How does a binder grip a surface where oily side chains lie among charged ones? This site on a YolD-like family protein from Halanaerobiaceae poses that problem: covering hydrophobic groups is favorable, but stripping water from a charge is costly unless a partner replaces it.

Target sequence: MLKDRGNKKWTGLMLTEHRKALRKIWEHRNDIDKPVLDEQQLERLDILIKEAIRDQFKVKMVYYDQRRLYELEGKVSIKGSSLYLDNKSLDKDNIIDLVLI

Starting 92-residue minibinder: QSDEERVMEIFRKMEPDLERLLDEQPDISQERLIKAINEMSESRFSEAGLESEEADRLFFKYAAEFRRRIIRRWRRRRRRRRRRRRRRRRRQ

Co-folded model of the target and the binder:
């Protein structure tokens, strides 16, 4: 779990150690419990999502759905009160990691 | 030198490198430019050895502002090239 390592050197979504932990989970992506993000990680996701929408960046994200992780790529938008990746409606609480591309 | 000054120095030194990239690759895509900015900034931040939570927060903040500044510059350059291409077509 990302949280088990986060207290010492896990301070942001951009760091190599965070991405290594997510890659390991993704490679073993049989049914898993949802990764738990701390308050700082959630804040940074929110900032990155807003930046991607504002400046029209593409993103690559790790998304949790039905006990599995998926890697998705596209443009984030808001239509009404709903968050989308291209044409896919998203639950913001299921976004585990996000990189601007 | 404070953590903030050290983080600002990373981006100050990146500025001329990104200017050179834009000059050398005028047709660079937005996606490739963002990737170059992120990879360069993350690599230099890692090499600086800053490990405090404050340094991490500052890096994140300044990276976002730097990306915004460079992308706005790239967009202006792209618009100027499109106008030049349109004028050449009209004259022919």
């Amino acid at each position: 779990m990302l949280k088990d390592r986060g207290n010492k050197k896990w301070t942001g979504l951009m760091l190599t150690e965070h991405r290594k932990a997510l890659r390991k989970i993704w490679e073993h992506r049989n049914d898993i419990d949802k990764p738990v993000l701390d308050e700082q990680q959630l804040e940074r996701l929110d900032i990155l999502i807003k930046e991607a929408i504002r400046d029209q960046f593409k993103v690559k994200m790790v998304y949790y759905d039905q006990r599995r992780l998926y890697e998705l790529e596209g443009k984030v938008s808001i239509k009404g009160s709903s968050l989308y990746l291209d044409n896919k409606s998203l639950d913001k609480d299921n976004i585990i990691d996000l990189v601007l591309i | 030198q404070s953590d903030e000054e050290r983080v600002m120095e990373i981006f100050r030194k990146m500025e001329p490198d990104l200017e050179r990239l834009l000059d050398e690759q005028p047709d660079i895509s937005q996606e490739r430019l963002i990737k170059a900015i992120n990879e360069m900034s993350e690599s230099r931040f890692s090499e600086a050895g800053l490990e405090s939570e404050e340094a991490d927060r500052l890096f994140f903040k300044y990276a976002a502002e730097f990306r915004r500044r460079i992308i706005r510059r790239w967009r202006r350059r792209r618009r100027r090239r499109r106008r030049r291409r349109r004028r050449r077509r009209r004259r022919q």

Every structure and binding outcome here comes from computation rather than experiment. Each design makes substitutions in the baseline, the best binder so far, and is compared with it.

Could Ile34→Leu give the binder a tighter hold on the target? Yes, a far tighter predicted hold. On helix 2, isoleucine rests against target Phe57 and Leu100. Leucine keeps both and adds target Ile101, probably because branching farther from the backbone suits this hydrophobic patch. This design becomes the baseline.

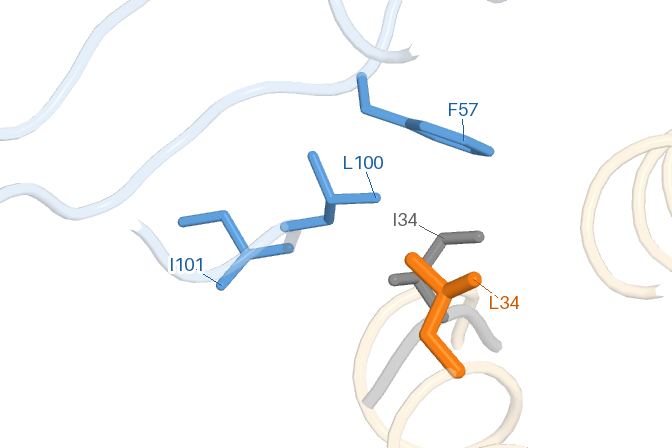
Ile34→Leu, with the old side chain gray, the new one orange, and target Phe57, Leu100 and Ile101 blue. Dashes in these pictures mark polar contacts in a single prediction; some don't hold up in repeat predictions, and the text doesn't count them.

Suppose Glu65→Lys were present. Would the binder be poorer? Yes, it is predicted to be. The helix 3 glutamate forms a salt bridge with target Arg54, whereas lysine, positive like the arginine, finds no lasting partner. Glu65 stays.

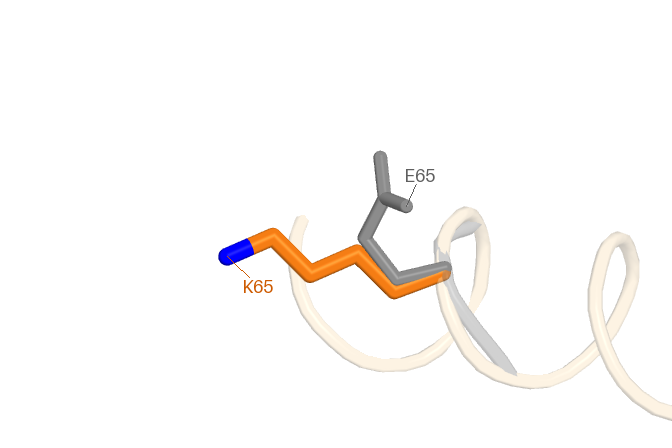
Glu65→Lys, with the old binder overlaid on the new pose.

What is the net effect of Arg67→Glu with Arg68→Ala? A large predicted loss in binding. These helix 3 arginines pair with target Glu51 and Asp55, respectively, and the variant has no reliable placement. Charge repulsion at 67 and a missing bridge at 68 could each contribute.

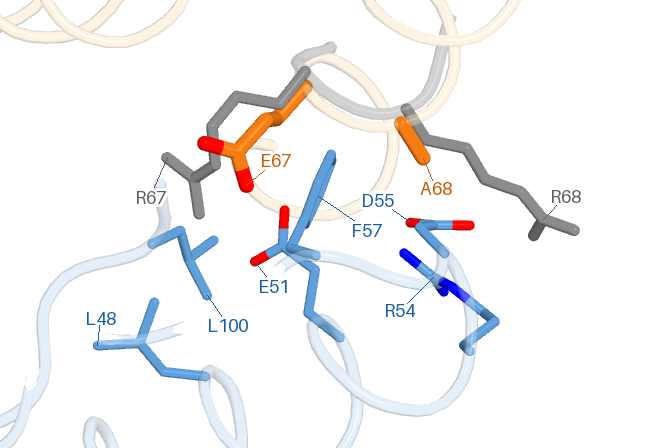
Arg67→Glu and Arg68→Ala on the earlier pose, near target Glu51, Arg54 and Asp55.

Could Ala64→Phe with Arg75→Ser tighten the hold? No, the modelled hold is far looser. On helix 3, Ala64 grazes target Ile47, Glu51 and Arg54, while Arg75 hydrogen-bonds to the backbone of target Asp55. The variant docks uncertainly, perhaps through crowding, lost reach, or both.

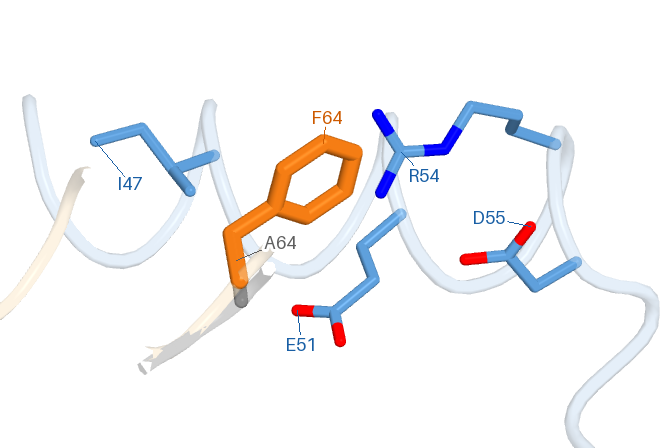
Ala64→Phe on the earlier pose, near target Ile47, Glu51 and Arg54.

Suppose the binder carried Ile71→Phe. Would it bind more poorly? Yes, far more poorly in the prediction. Either helix 3 side chain lies against target Phe57, but the binder shifts. Its Gln30 gains a hydrogen bond to the target's Asp55 backbone, while Glu31 leaves target Ile101, Glu65 loses its bridge to target Arg54, and Arg68 stops pressing on target Asp55. The ring seems to cost more than it returns here.

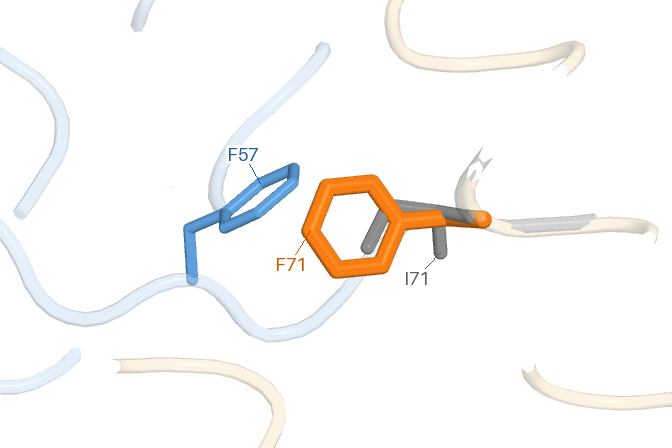
Ile71→Phe beside target Phe57, with the old binder overlaid on the new pose.

What does Ala64→Leu do to binding overall? It brings a large computed loss. Alanine's light contact with target Ile47, Glu51 and Arg54 gives way to an unresolved complex, suggesting too little room for leucine.

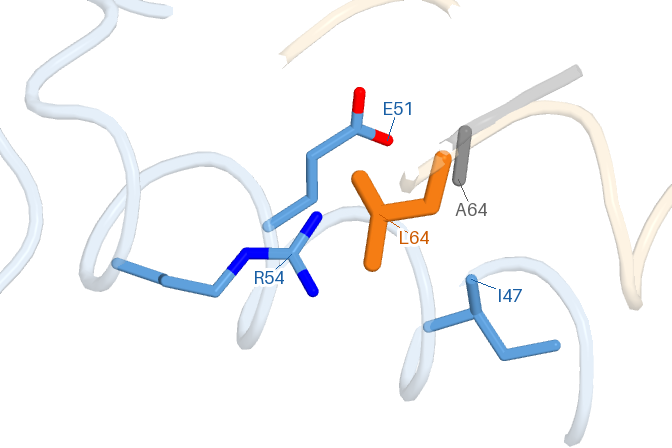
Ala64→Leu on the earlier pose, near target Ile47, Glu51 and Arg54.

Could Arg75→His strengthen the grip? No, the predicted grip is much weaker, with no dependable docking. Histidine is shorter and mostly neutral, so it may fail to replace arginine's hydrogen bond to the target's Asp55 backbone.

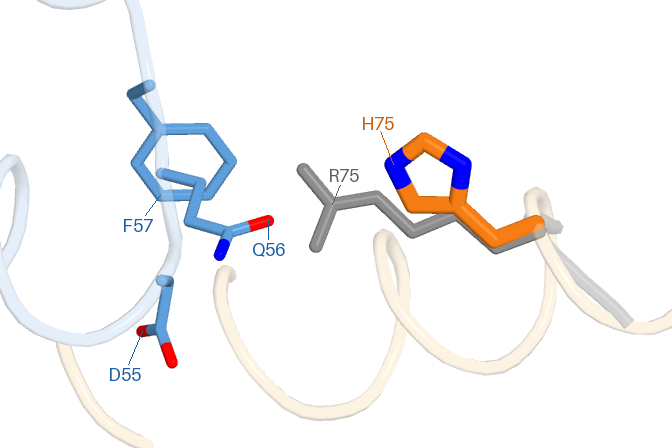
Arg75→His on the earlier pose, near target Asp55, Gln56 and Phe57.

Suppose Ala64→Leu and Arg68→Tyr came together. Would binding suffer? Yes, predicted binding falls steeply, and the placement is uncertain. Tyrosine cannot reproduce the salt bridge to target Asp55, but Leu64 alone already does great harm, so tyrosine's share is unknown.

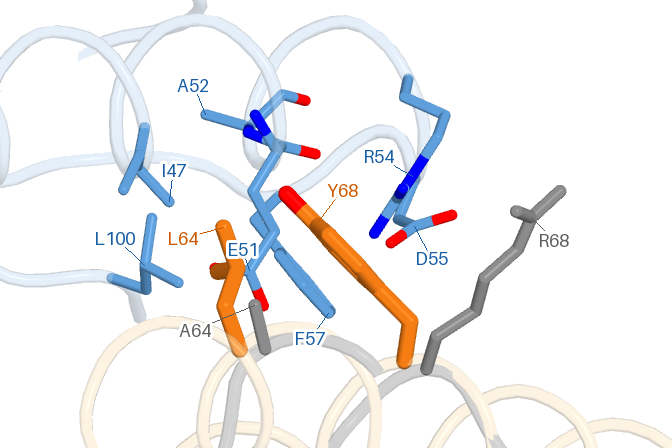
Ala64→Leu and Arg68→Tyr on the earlier pose, near target Ile47, Glu51, Arg54 and Asp55.

What is the net result of Asp56→Asn with Arg67→Gln? A large loss in modelled binding. Binder Asp56, on helix 3, skims target Gln40 and Arg44, and Arg67 bridges to target Glu51. With two neutral amides, no convincing complex emerges. Losing either charge could be responsible.

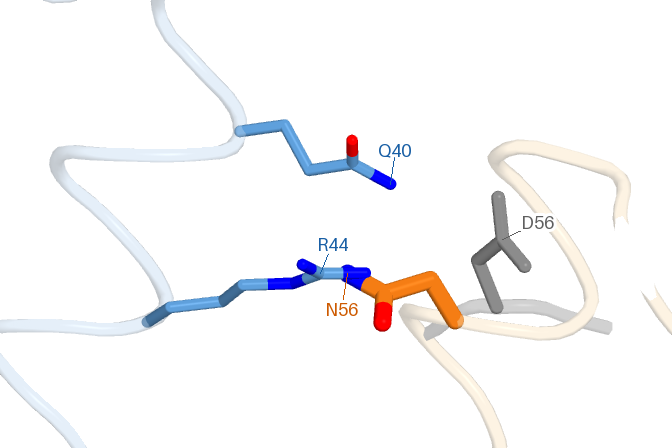
Asp56→Asn on the earlier pose, near target Gln40 and Arg44.

Could Arg75→Met give a firmer hold? No, a far looser one is predicted, without a clear binding position. Methionine is long and flexible but cannot donate a hydrogen bond to the target's Asp55 backbone. Taken with histidine, this suggests that the position needs both reach and a donor, perhaps a charged one.

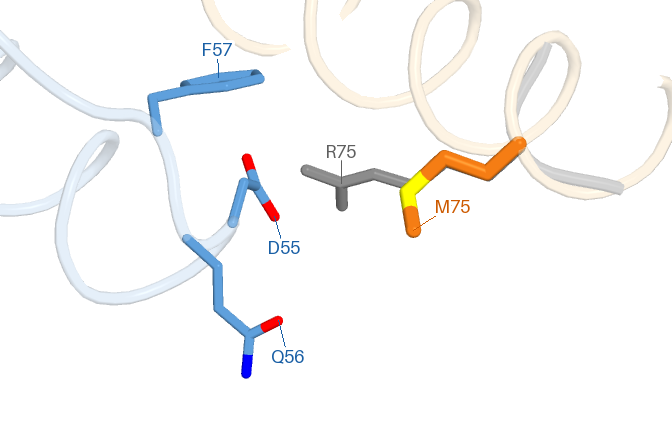
Arg75→Met on the earlier pose, near target Asp55, Gln56 and Phe57.

Suppose Arg68→Gln were made alone. Would the binder be poorer? Yes, far poorer by computation, and it cannot be placed reliably. Arg68 sits close to the like charge of target Arg54, but it also leans on that residue and bridges to target Asp55. Those contacts apparently outweigh the repulsion.

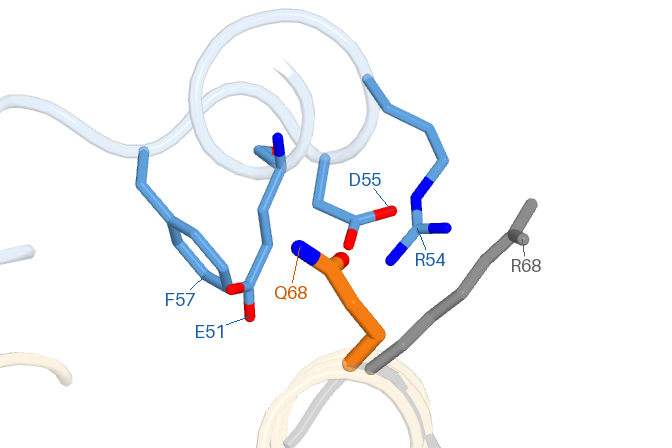
Arg68→Gln on the earlier pose, near target Arg54 and Asp55.

What is the net effect of Phe60→Tyr? A loss in predicted binding. Phenylalanine on helix 3 nestles against target Arg44, Ile47 and Leu48, while tyrosine keeps only Arg44. Its added hydroxyl probably fits poorly against the two hydrophobic residues.

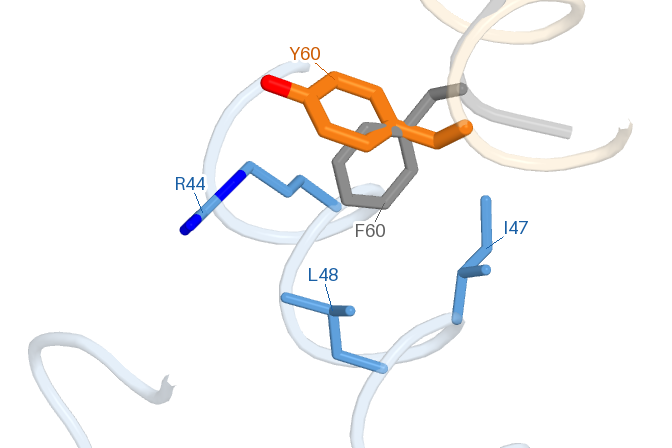
Phe60→Tyr beside target Arg44, Ile47 and Leu48.

Could Asp56→Leu tighten the hold? No, the computed hold is far looser, and the docking is unresolved. Aspartate's faint contacts with target Gln40 and Arg44 do not explain so large a drop, though attraction to the arginine may matter.

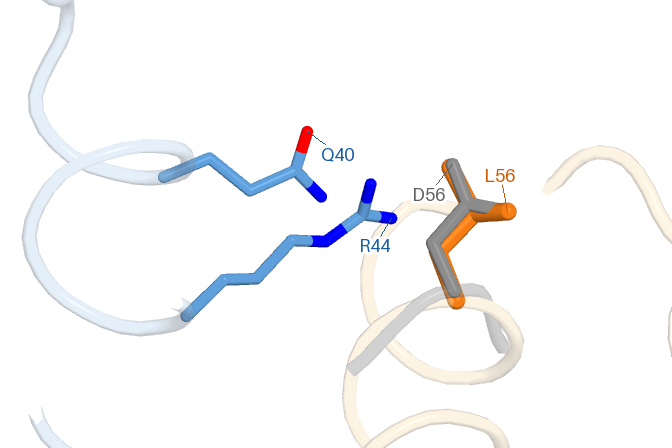
Asp56→Leu on the earlier pose, near target Gln40 and Arg44.

Suppose Gln30→Lys and Ile71→Phe were both present. Would the binder be poorer? No, it is predicted to be better. Both positions still touch target Phe57, but the binder shifts, and position 30 on helix 2 moves its hydrogen bond from the backbone of target Ile101 to that of Asp55. Binder Arg75 gains a salt bridge to target Asp55, although the contacts lost with Phe71 alone are lost again. Lys30 is the only difference from that earlier design, so it seems to make the shifted arrangement favorable. Both substitutions enter the baseline.

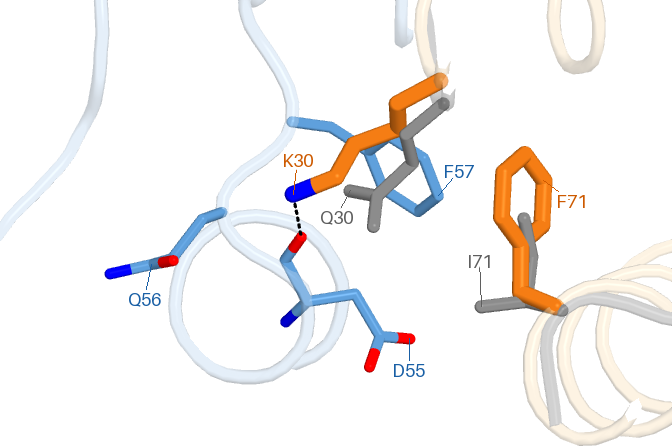
Gln30→Lys and Ile71→Phe near target Asp55, Gln56 and Phe57, with the old binder overlaid on the new pose.

What does Ala64→Val do on balance? It gives a net gain in predicted binding. Alanine now brushes only target Glu51, and valine also just reaches target Ile47. The binder shifts, gaining a backbone hydrogen bond between its Asp56 and target Arg44 while Arg75 loses its salt bridge to target Asp55. Valine may fill space without the crowding suspected for larger residues in the earlier baseline. It is carried forward.

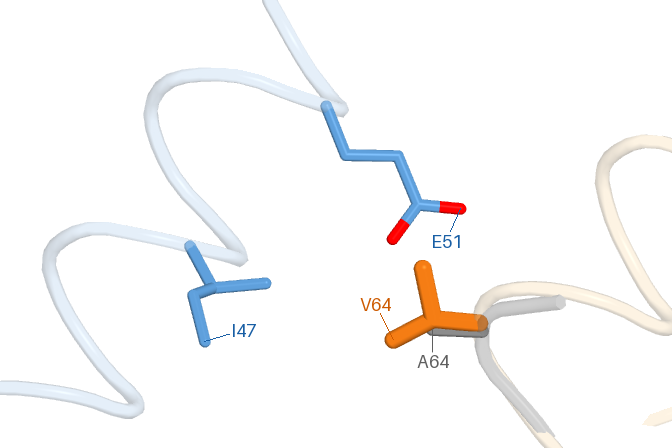
Ala64→Val beside target Ile47 and Glu51.

Could Lys30→Gln improve the grip? No, the modelled grip is far weaker. Lysine lies against target Phe57 and hydrogen-bonds to the backbones of target Asp55 and Gln56, whereas glutamine leaves the binder without a trustworthy placement. Again, Phe71 appears to depend on Lys30.

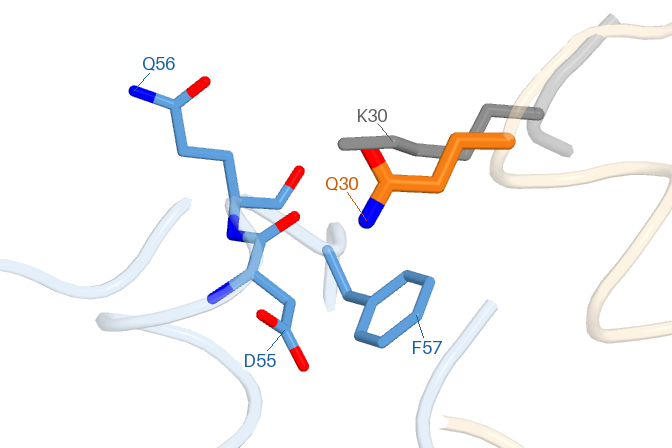
Lys30→Gln on the earlier pose, near target Asp55, Gln56 and Phe57.

Suppose Phe60→Leu were present. Would binding be poorer? No, it is predicted to be about as good. Leucine keeps the contacts with target Arg44, Ile47 and Leu48, so a ring seems unnecessary. As the binder shifts, its Glu53 engages target Gln40 and Val64 settles against target Glu51, but Asn38 loses a hydrogen bond to the target's Leu100 backbone and Asp56 loses its bonds to target Arg44. The baseline keeps Phe60.

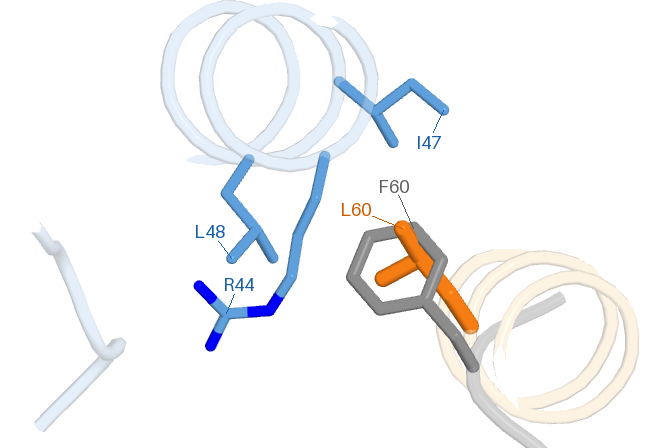
Phe60→Leu beside target Arg44, Ile47 and Leu48.

What is the net effect of Leu34→Val with Phe60→Ala? A large predicted loss, with no well-defined complex. Both side chains shrink, probably uncovering target Phe57, Leu100 and Ile101 in one patch and Ile47 and Leu48 in the other. This design cannot separate their effects.

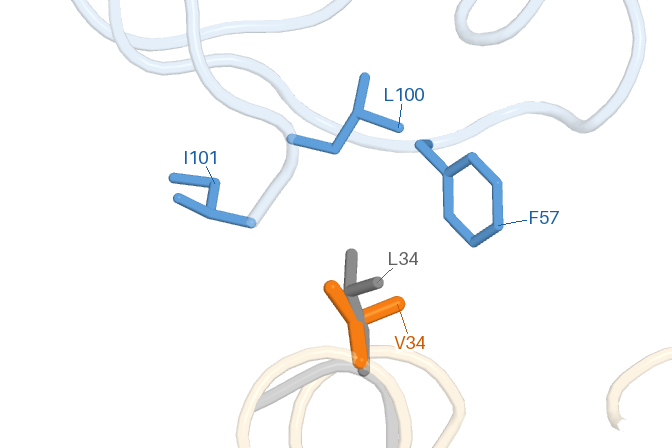
Leu34→Val on the earlier pose, near target Phe57, Leu100 and Ile101.

Could Phe60→Ala alone give a tighter hold? No, a far looser one is predicted. Alanine keeps none of the ring's contacts. Binder Glu53 and Arg57 pick up target Gln40 and Glu43, respectively, while Asn38 and Asp56 lose the same bonds as with Leu60. Since the leucine design tolerates those losses, the missing hydrophobic bulk is the likely cause.

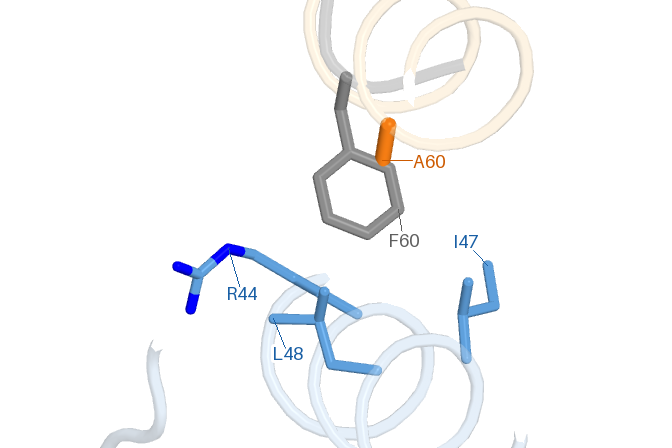
Phe60→Ala beside target Arg44, Ile47 and Leu48.

The best design combines Gln30→Lys, Ile34→Leu, Ala64→Val and Ile71→Phe. Its interface is modelled with confidence, and it is predicted to bind far better than the start.

Final sequence: QSDEERVMEIFRKMEPDLERLLDEQPDISKERLLKAINEMSESRFSEAGLESEEADRLFFKYAVEFRRRIFRRWRRRRRRRRRRRRRRRRRQ

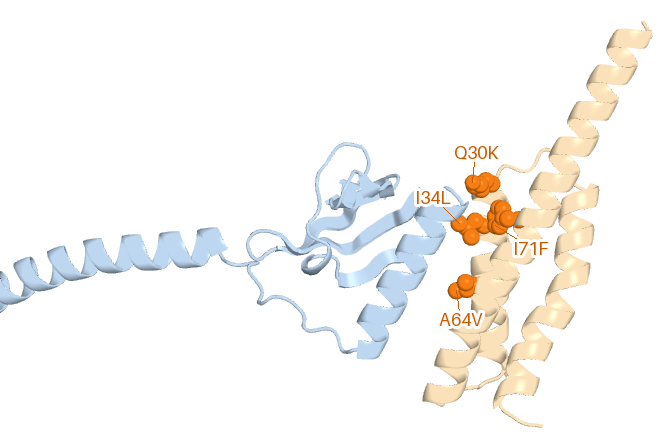
The final complex, with the target pale blue, the binder pale orange, and side chains that differ from the start as orange spheres.

The predictions favor a binder that covers two hydrophobic patches. Leucine at 34 suits target Phe57, Leu100 and Ile101, while phenylalanine or leucine at 60 suits target Ile47 and Leu48. Compact valine is favored at 64, and phenylalanine at 71 only alongside Lys30, which reaches the target backbone.

Around these patches, the predictions favor complementary polar groups: binder Asp56 facing target Arg44, Arg67 facing target Glu51, and Asn38 bonding to the target's Leu100 backbone. Arginine is preferred at 68 and 75, though both are tested only in an earlier baseline. The changes to avoid are alanine or tyrosine at 60, leucine or probably anything larger at 64, charge reversal at 65, Gln30 paired with Phe71, and removing the charges that line helix 3's side of the interface.